# Substitutions in a minibinder against the ribonuclease P protein

The target was the protein component of ribonuclease P from Clostridiaceae.

Target sequence: MKETLRLRDKKVFGRIYKKGSSLANKYLVLFFMKNDLDVNRVGFIASKKVGKSTVRNRARRLMKESFRKFEIQLEKGYDIVIIARKNIVDVSGNDVDKAMKHALKKSKLLK

Starting binder sequence: MSEREELLERVMKLVSRAPKEIREKVRKDFNEFYDRHKKSLKGEDLLEAFLLFLISNGINPSDGVSFDYDE

Predicted starting complex, target first:
């Protein structure tokens, strides 16, 4: 199974925001866009409104850990950006898993 | 005031120190971004995503807005 790559190029993020599809739920905002690869690429973002750097690092870690649980079930060939909403700081990994599954299913990225 | 106008006003305030040509580009980009995402994102979510877009294009809003990317 090909491993999901990390998005690191700001120009790619910008293209996804401009041309991709978006959705939101209680804890997450998701942007996604078909790429021309046979692999997914994912980025995780937390803004300062989520909290101080330690809190933002935790938010990104929660999203990364949750995303990995669904990775094998994903359609391939998408660029994906996942943005923490402010209220993610108040919840457990289980709540993030529910929000992650909901977002991935609603966007039709889950098989 | 409509949601579009309210959010654009907030965006333009955050880039008010940028050169005029940059501010004009930001206004155009915001209206296109709003039209694309208005059905899926509202209010603060839409504003935050647009600010992320600006940062990805090298346009930094004024103080108080910052995002962490993966390292």
């Amino acid at each position: 199974m090909k491993e999901t790559l990390r998005l690191r190029d700001k120009k790619v993020f910008g293209r996804i925001y401009k041309k991709g599809s978006s959705l939101a739920n209680k804890y997450l905002v998701l942007f996604f866009m078909k790429n021309d690869l046979d692999v997914n690429r994912v980025g995780f973002i937390a803004s300062k409104k989520v909290g101080k750097s330690t809190v933002r690092n935790r938010a990104r870690r929660l999203m990364k850990e949750s995303f990995r649980k669904f990775e094998i079930q994903l359609e391939k060939g998408y660029d994906i950006v996942i943005i923490a909403r402010k209220n993610i700081v108040d919840v457990s990994g289980n709540d993030v898993d529910k929000a992650m599954k909901h977002a991935l299913k609603k966007s039709k990225l889950l098989k | 005031m409509s949601e579009r106008e309210e959010l654009l006003e907030r965006v333009m305030k955050l880039v008010s120190r940028a050169p005029k040509e940059i501010r004009e580009k930001v206004r155009k980009d915001f209206n296109e971004f709003y039209d694309r995402h208005k059905k899926s994102l509202k209010g603060e979510d839409l504003l935050e995503a647009f600010l992320l877009f600006l940062i990805s294009n090298g346009i930094n809003p004024s103080d108080g807005v910052s995002f962490d990317y993966d390292e």

All structures and binding effects reported here came from prediction rather than measurement.

## The helical face around target Y17

Following F53→Y + S56→N in the binder, the complex was predicted to be less stable. In helix 3, Y53 kept the phenylalanine's contacts with target G14, Y17 and K18, while residue 56 moved from target F13 to K10. Binder R36 lost its hydrogen bond to the target's G20 backbone, and binder L41 left target V29. The substitutions were not carried forward.

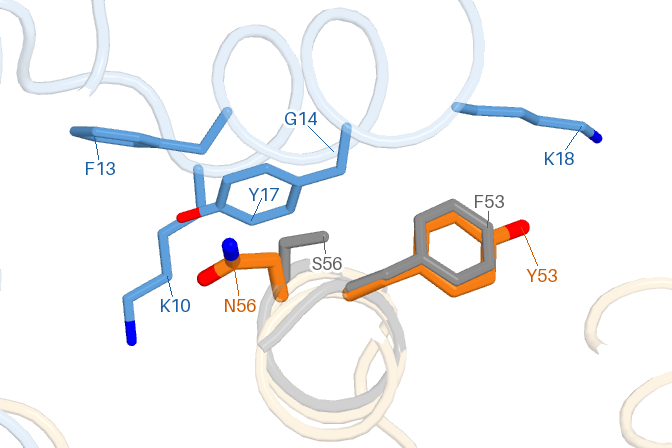
F53→Y + S56→N near target K10, F13, G14, Y17 and K18, with old side chains in gray, new ones in orange and target residues in blue. Each close-up shows one of several predicted models, with close polar atoms joined by dashes; the text follows the consensus of the predictions, so the two can differ.

The S40→A + Y69→A variant was predicted to bind about as tightly as the parent, the best design so far, which was retained. Binder A40 still touched target S22 but without the serine's hydrogen bonds. In the C-terminal tail, A69 kept target F13 and lost I45, suggesting that the tyrosine ring was dispensable.

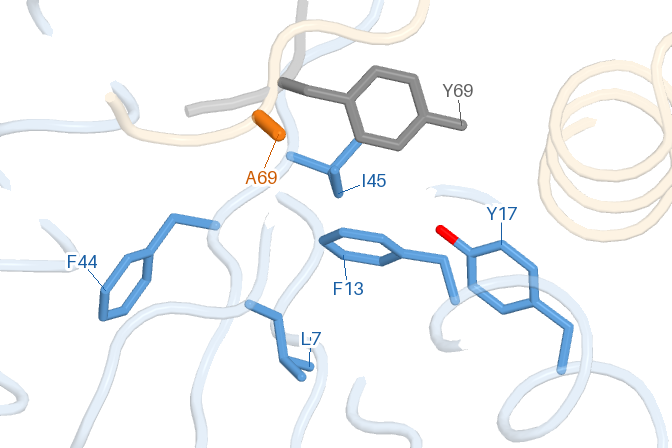
Y69→A near target F13, Y17 and I45.

The binder bearing F33→W + F53→L + S66→D was expected to engage the target less tightly than the parent and was dropped. In helix 2, W33 exchanged packing against target Y17 and F31 for a hydrogen bond to the Y17 backbone. Binder L53 kept the same neighbours, and D66 added a salt bridge to target K48. The lost aromatic packing may have outweighed these polar gains.

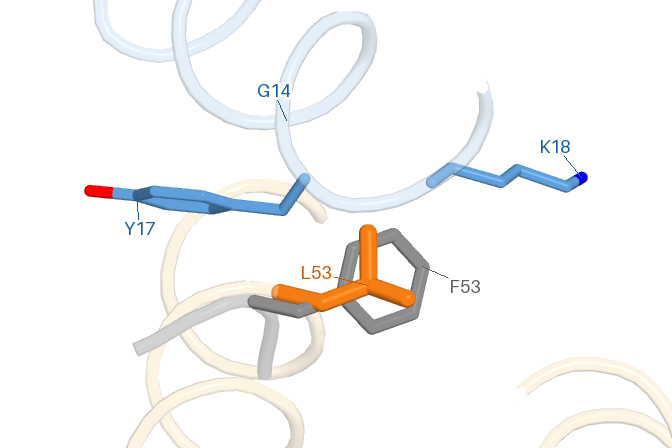
F53→L beside target G14, Y17 and K18.

## The connecting loop and the tail

Following L41→I + F67→V + D70→Y, the modelled complex was more stable, and this design became the parent. Between helices 2 and 3, binder I41 kept target V29 and F31 but left S22. In the tail, V67 kept target I45 but left S47, while Y70 gave up salt bridges to target R6 and K64 and rested against R6 and F44. An aromatic ring may have suited that surface, although no substitution could be credited alone.

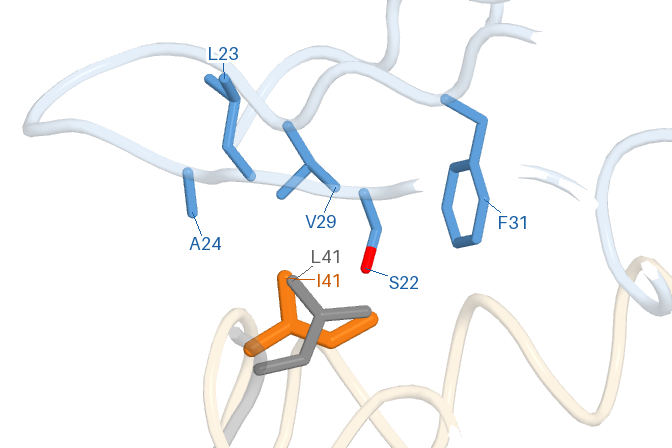
L41→I beside target S22, V29 and F31.

The Y69→P + E71→Q variant was predicted to bind more tightly than the parent and replaced it. Binder Y69 had by then lain against target K10 and F13, whereas proline only grazed I45, and Q71 lost the glutamate's salt bridges to target R60 and K64. Binder D68 switched its salt bridge from target R60 to K10, which binder S56 now also touched, and I41 regained target S22. The benefit may therefore have come from a repositioned tail.

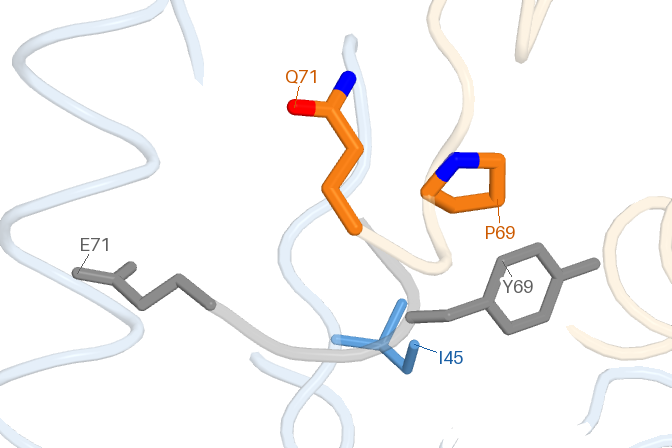
Y69→P + E71→Q near target I45, with the old binder superimposed on the new pose.

## Helix 3 and the flanking loops

The binder bearing K39→N + S56→D was predicted to engage the target far less tightly than the parent, which was kept. Residue 39 had no lasting target contact in either form. Binder D56 touched target K10, as serine had, but formed no salt bridge despite the opposite charges. Meanwhile, the tail lost its D68 bridge to target K10 and its Y70 packing against target Y17.

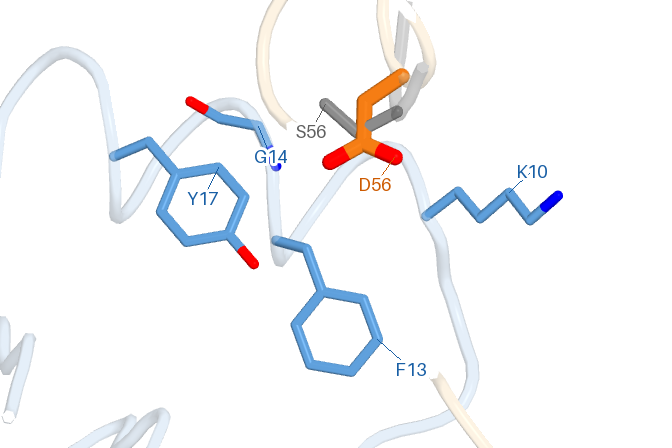
S56→D near target K10, F13, G14 and Y17.

Following S40→G + V65→L, the complex was computed to be about equally stable, and the parent stayed. Binder G40 traded the serine's hydrogen bonds with target S22 for a backbone bond to A24, and binder I41 gained target L23 and A24. These gains plausibly offset the loss. Residue 65 remained peripheral, brushing target K48 instead of S47.

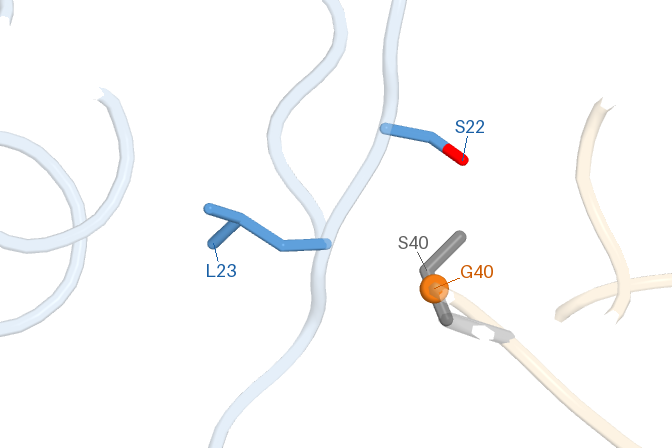
S40→G beside target S22 and L23.

The D45→R + L52→F + S66→Y variant was predicted to bind far less tightly than the parent and was set aside. In helix 3, R45 replaced a salt bridge to target R85 with a close approach of like charges, a likely penalty. Binder F52 kept target Y17, I45 and I83 and also reached S47, so its bulk had no evident cost in contacts. Binder Y66, like the serine, only skimmed target K48.

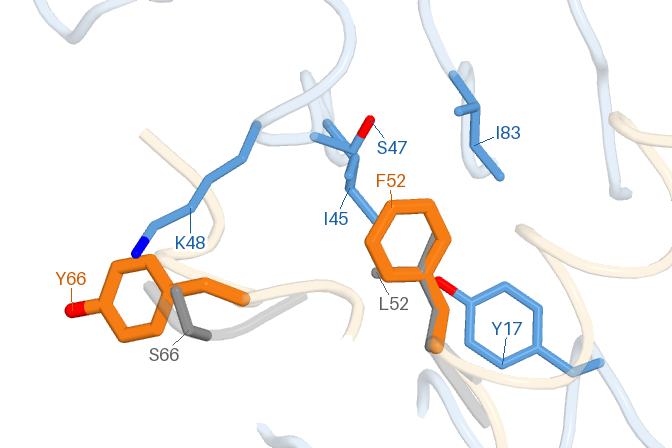
L52→F + S66→Y near target Y17, I45, S47, K48 and I83.

The binder bearing S56→D + G64→V was expected to engage the target far less tightly than the parent and was discarded. Binder V64 lost the glycine's faint contact with target K48. D56 stayed against target K10, but binder L52 parted from target I83 and Y70 from target Y17, suggesting a disturbance of the neighbouring hydrophobic packing.

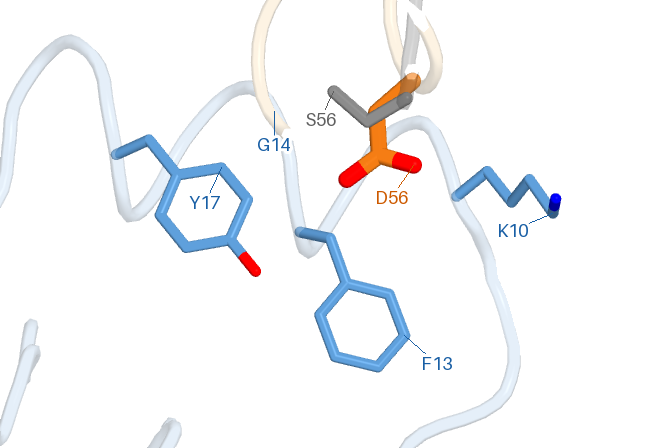
S56→D near target K10, F13, G14 and Y17.

Following K42→S + S56→D, the modelled complex was far less stable, so the parent stood. Loop residue 42 made no persistent target contact before or after. With D56 against target K10, binder D68 lost its salt bridge to that lysine, L52 left target I83, and I41 left target S22.

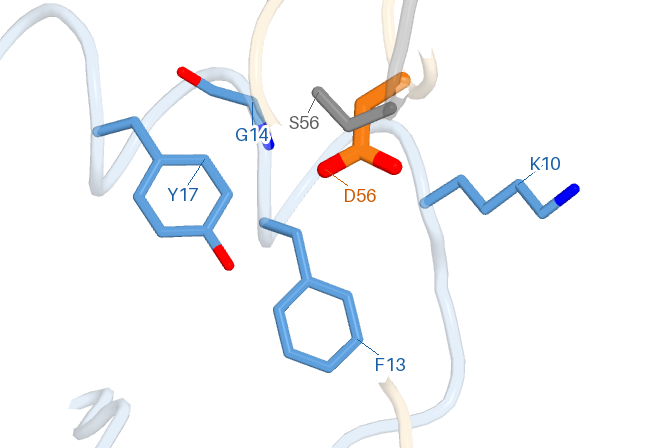
S56→D with target K10, F13, G14 and Y17.

The S56→D + V65→L variant was predicted to bind far less tightly than the parent and was not kept. Binder L65 lost only a marginal contact with target S47. D56 again touched target K10, while the binder lost the D68 bridge to K10, the L52 contact with I83 and the Y70 hydrogen bond to Y17. The recurring aspartate seemed the likelier cause.

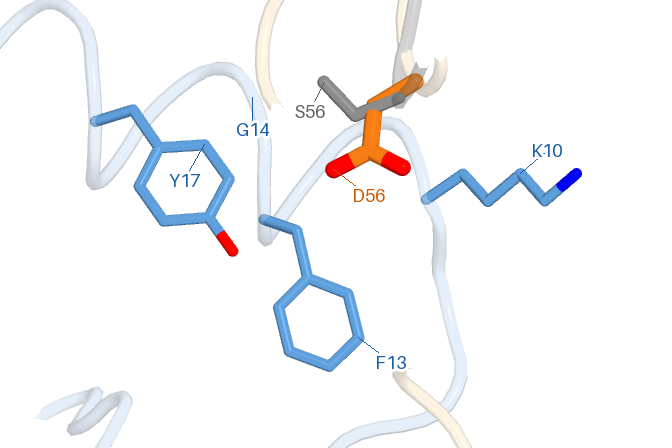
S56→D beside target K10, F13, G14 and Y17.

## The target's lysines and the interface rim

The binder bearing R36→W + E48→K + P69→F was predicted to engage the target far less tightly than the parent and was dropped. In helix 2, W36 hydrogen-bonded to the target backbone at G20 instead of K18 and K19. In helix 3, binder K48 lost the glutamate's hydrogen bond to target S47 and its contact with K49, bonding instead to the A84 backbone. Binder F69 reached target K10 and F13, but F33 left target F31. Placing a positive charge near target K49 and R85 may have contributed to the decline.

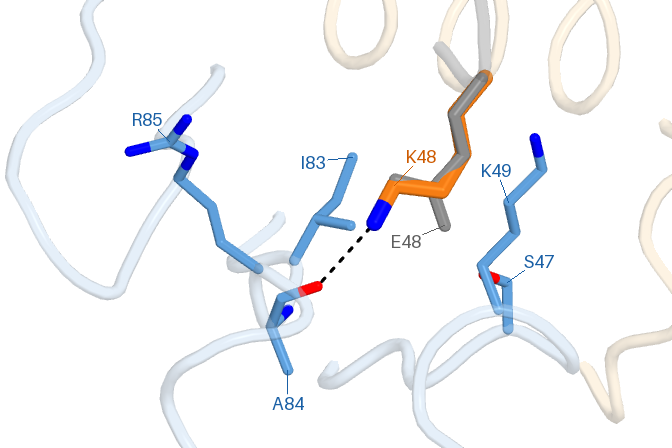
E48→K near target S47, K49, A84 and R85.

Following S16→A + G64→V, the predicted complex was about equally stable, and the parent was retained. Binder residue 16 had no regular target contact, and valine, like glycine, merely grazed target K48. This tolerance pointed to D56 as the liability in the earlier pairing with V64.

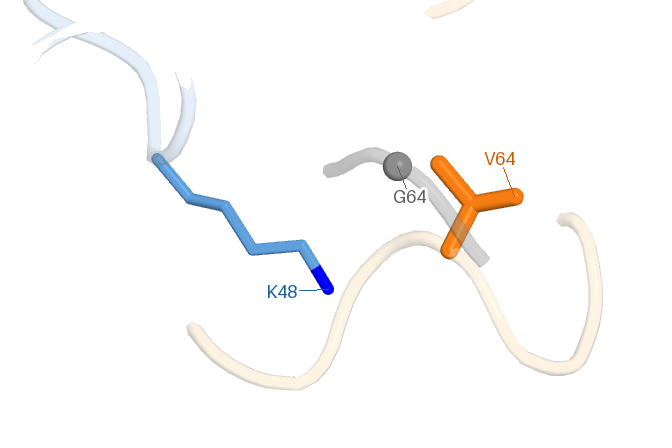
G64→V beside target K48.

The K42→S + V65→L variant was computed to bind about as tightly as the parent, which stayed in place. Binder S42 remained out of contact, L65 formed a backbone hydrogen bond with target K48, and I41 left target S22. Both substitutions had previously accompanied D56, so this step further implicated the aspartate.

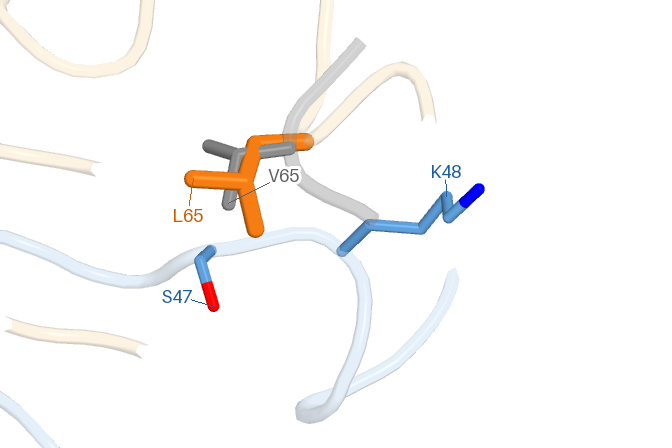
V65→L near target S47 and K48.

The binder bearing K20→E + S56→D was expected to engage the target far less tightly than the parent and was set aside. Residue 20, in helix 2, had no sustained target contact either way. D56 lay against target K10, and the binder again lost contacts from L52 to I83, D68 to K10 and Y70 to Y17.

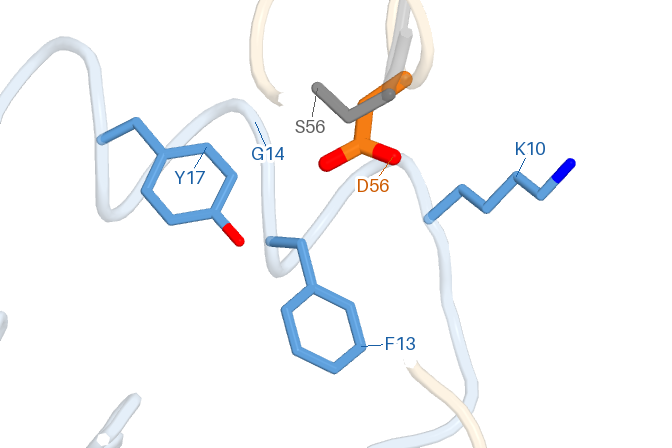
S56→D near target K10, F13, G14 and Y17.

Following R36→K + S56→D, the modelled complex was far less stable, and the parent was kept. Binder K36 lay along target K18, K19 and G20, keeping the arginine's hydrogen bond to the K19 backbone but not to K18. D56 touched target K10, with the familiar losses at binder L52 and D68, so the lysine's own effect could not be separated.

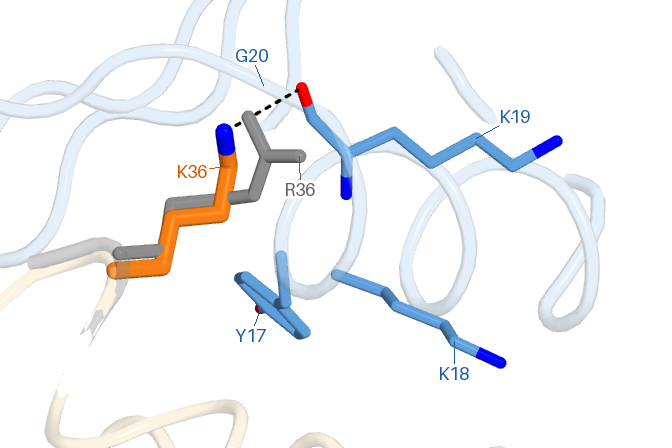
R36→K beside target K18, K19 and G20.

## The target's strands and adjoining patch

The E48→N + L52→V variant was predicted to bind far less tightly than the parent and was discarded. Binder N48 preserved the hydrogen bond to target S47 and the contact with K49, but lacked a complementary charge. The shorter V52 kept target Y17 and I45 without reaching I83, and binder S56, D68 and Y70 all left target K10. An underfilled hydrophobic patch and the lost charge could both have mattered.

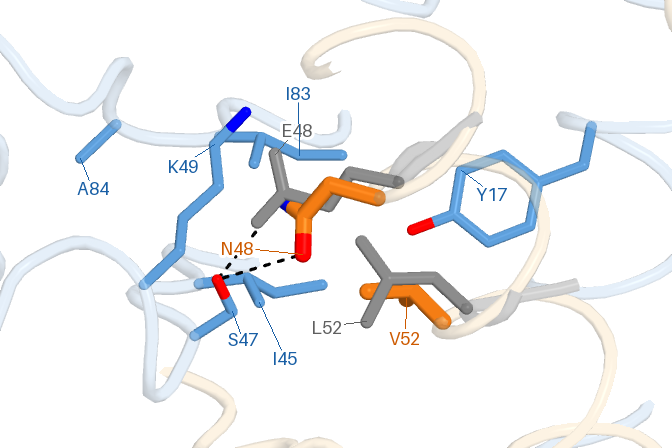
E48→N + L52→V near target Y17, I45, S47, K49 and I83.

The binder bearing E32→Q + F33→Y + L52→E was predicted to engage the target far less tightly than the parent and was not adopted. Binder Q32 still only brushed target K18, and Y33 kept target Y17 and F31. E52, however, left target Y17 and I83, touching I45 and S47 as the pose shifted. A carboxylate probably suited this nonpolar patch poorly, and a new salt bridge from binder D29 to target K18 did not compensate.

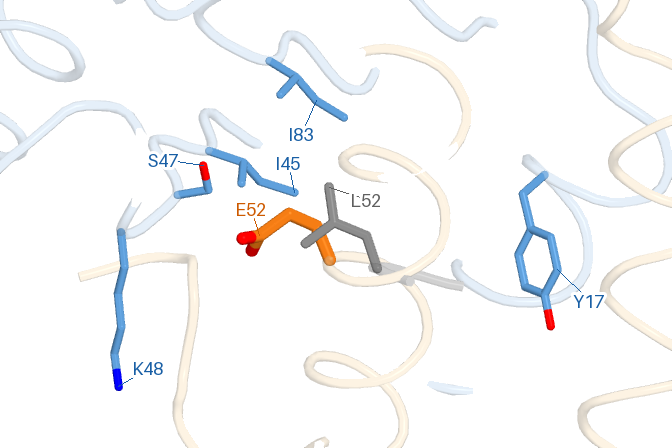
L52→E near target Y17, I45, S47 and I83.

Following S40→G + S66→D, the complex was computed to be about equally stable, leaving the parent in place. Binder G40 again exchanged its bonds with target S22 for a backbone bond to A24, and I41 gained target L23. Binder D66 drew closer to target K48 and hydrogen-bonded to its backbone, with no apparent net benefit.

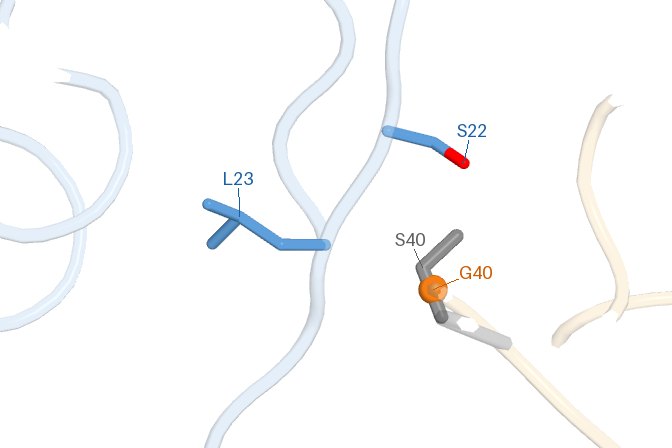
S40→G beside target S22 and L23.

## What the target favored

The best design carried L41→I + F67→V + Y69→P + D70→Y + E71→Q and was predicted to bind more tightly than the starting binder.

Final binder sequence: MSEREELLERVMKLVSRAPKEIREKVRKDFNEFYDRHKKSIKGEDLLEAFLLFLISNGINPSDGVSVDPYQ

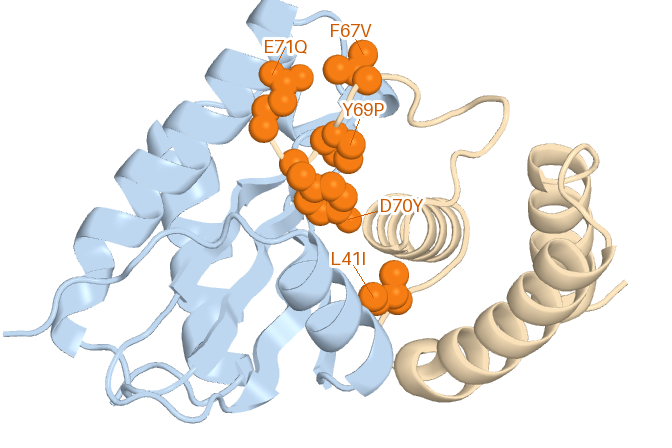
The whole final complex, with the target in pale blue, the binder in pale orange and side chains that differ from the start as orange spheres.

The predictions favored a hydrophobic centre: binder F33 and F53 against target Y17, I41 and A49 against target F31, and leucine at 52 spanning target Y17, I45 and I83. Around it, the preferred design had R36 and H37 bonding to the target backbone from Y17 to K19, D45 paired with target R85, and E48 beside target S47 and K49. Its tail combined P69 with D68 bridging to target K10 and Y70 lying against target K10, F13, Y17 and I45. Binder positions 16, 40, 42 and 64 to 66 tolerated change.

Because substitutions came in groups, the warnings remained inferences. The predictions argued against positive charge at binder positions 45 and 48, tryptophan at 33, and a shorter or charged side chain at 52. Most consistently, they favored keeping a small, neutral serine at 56 and avoiding aspartate there, despite the target lysine beside it.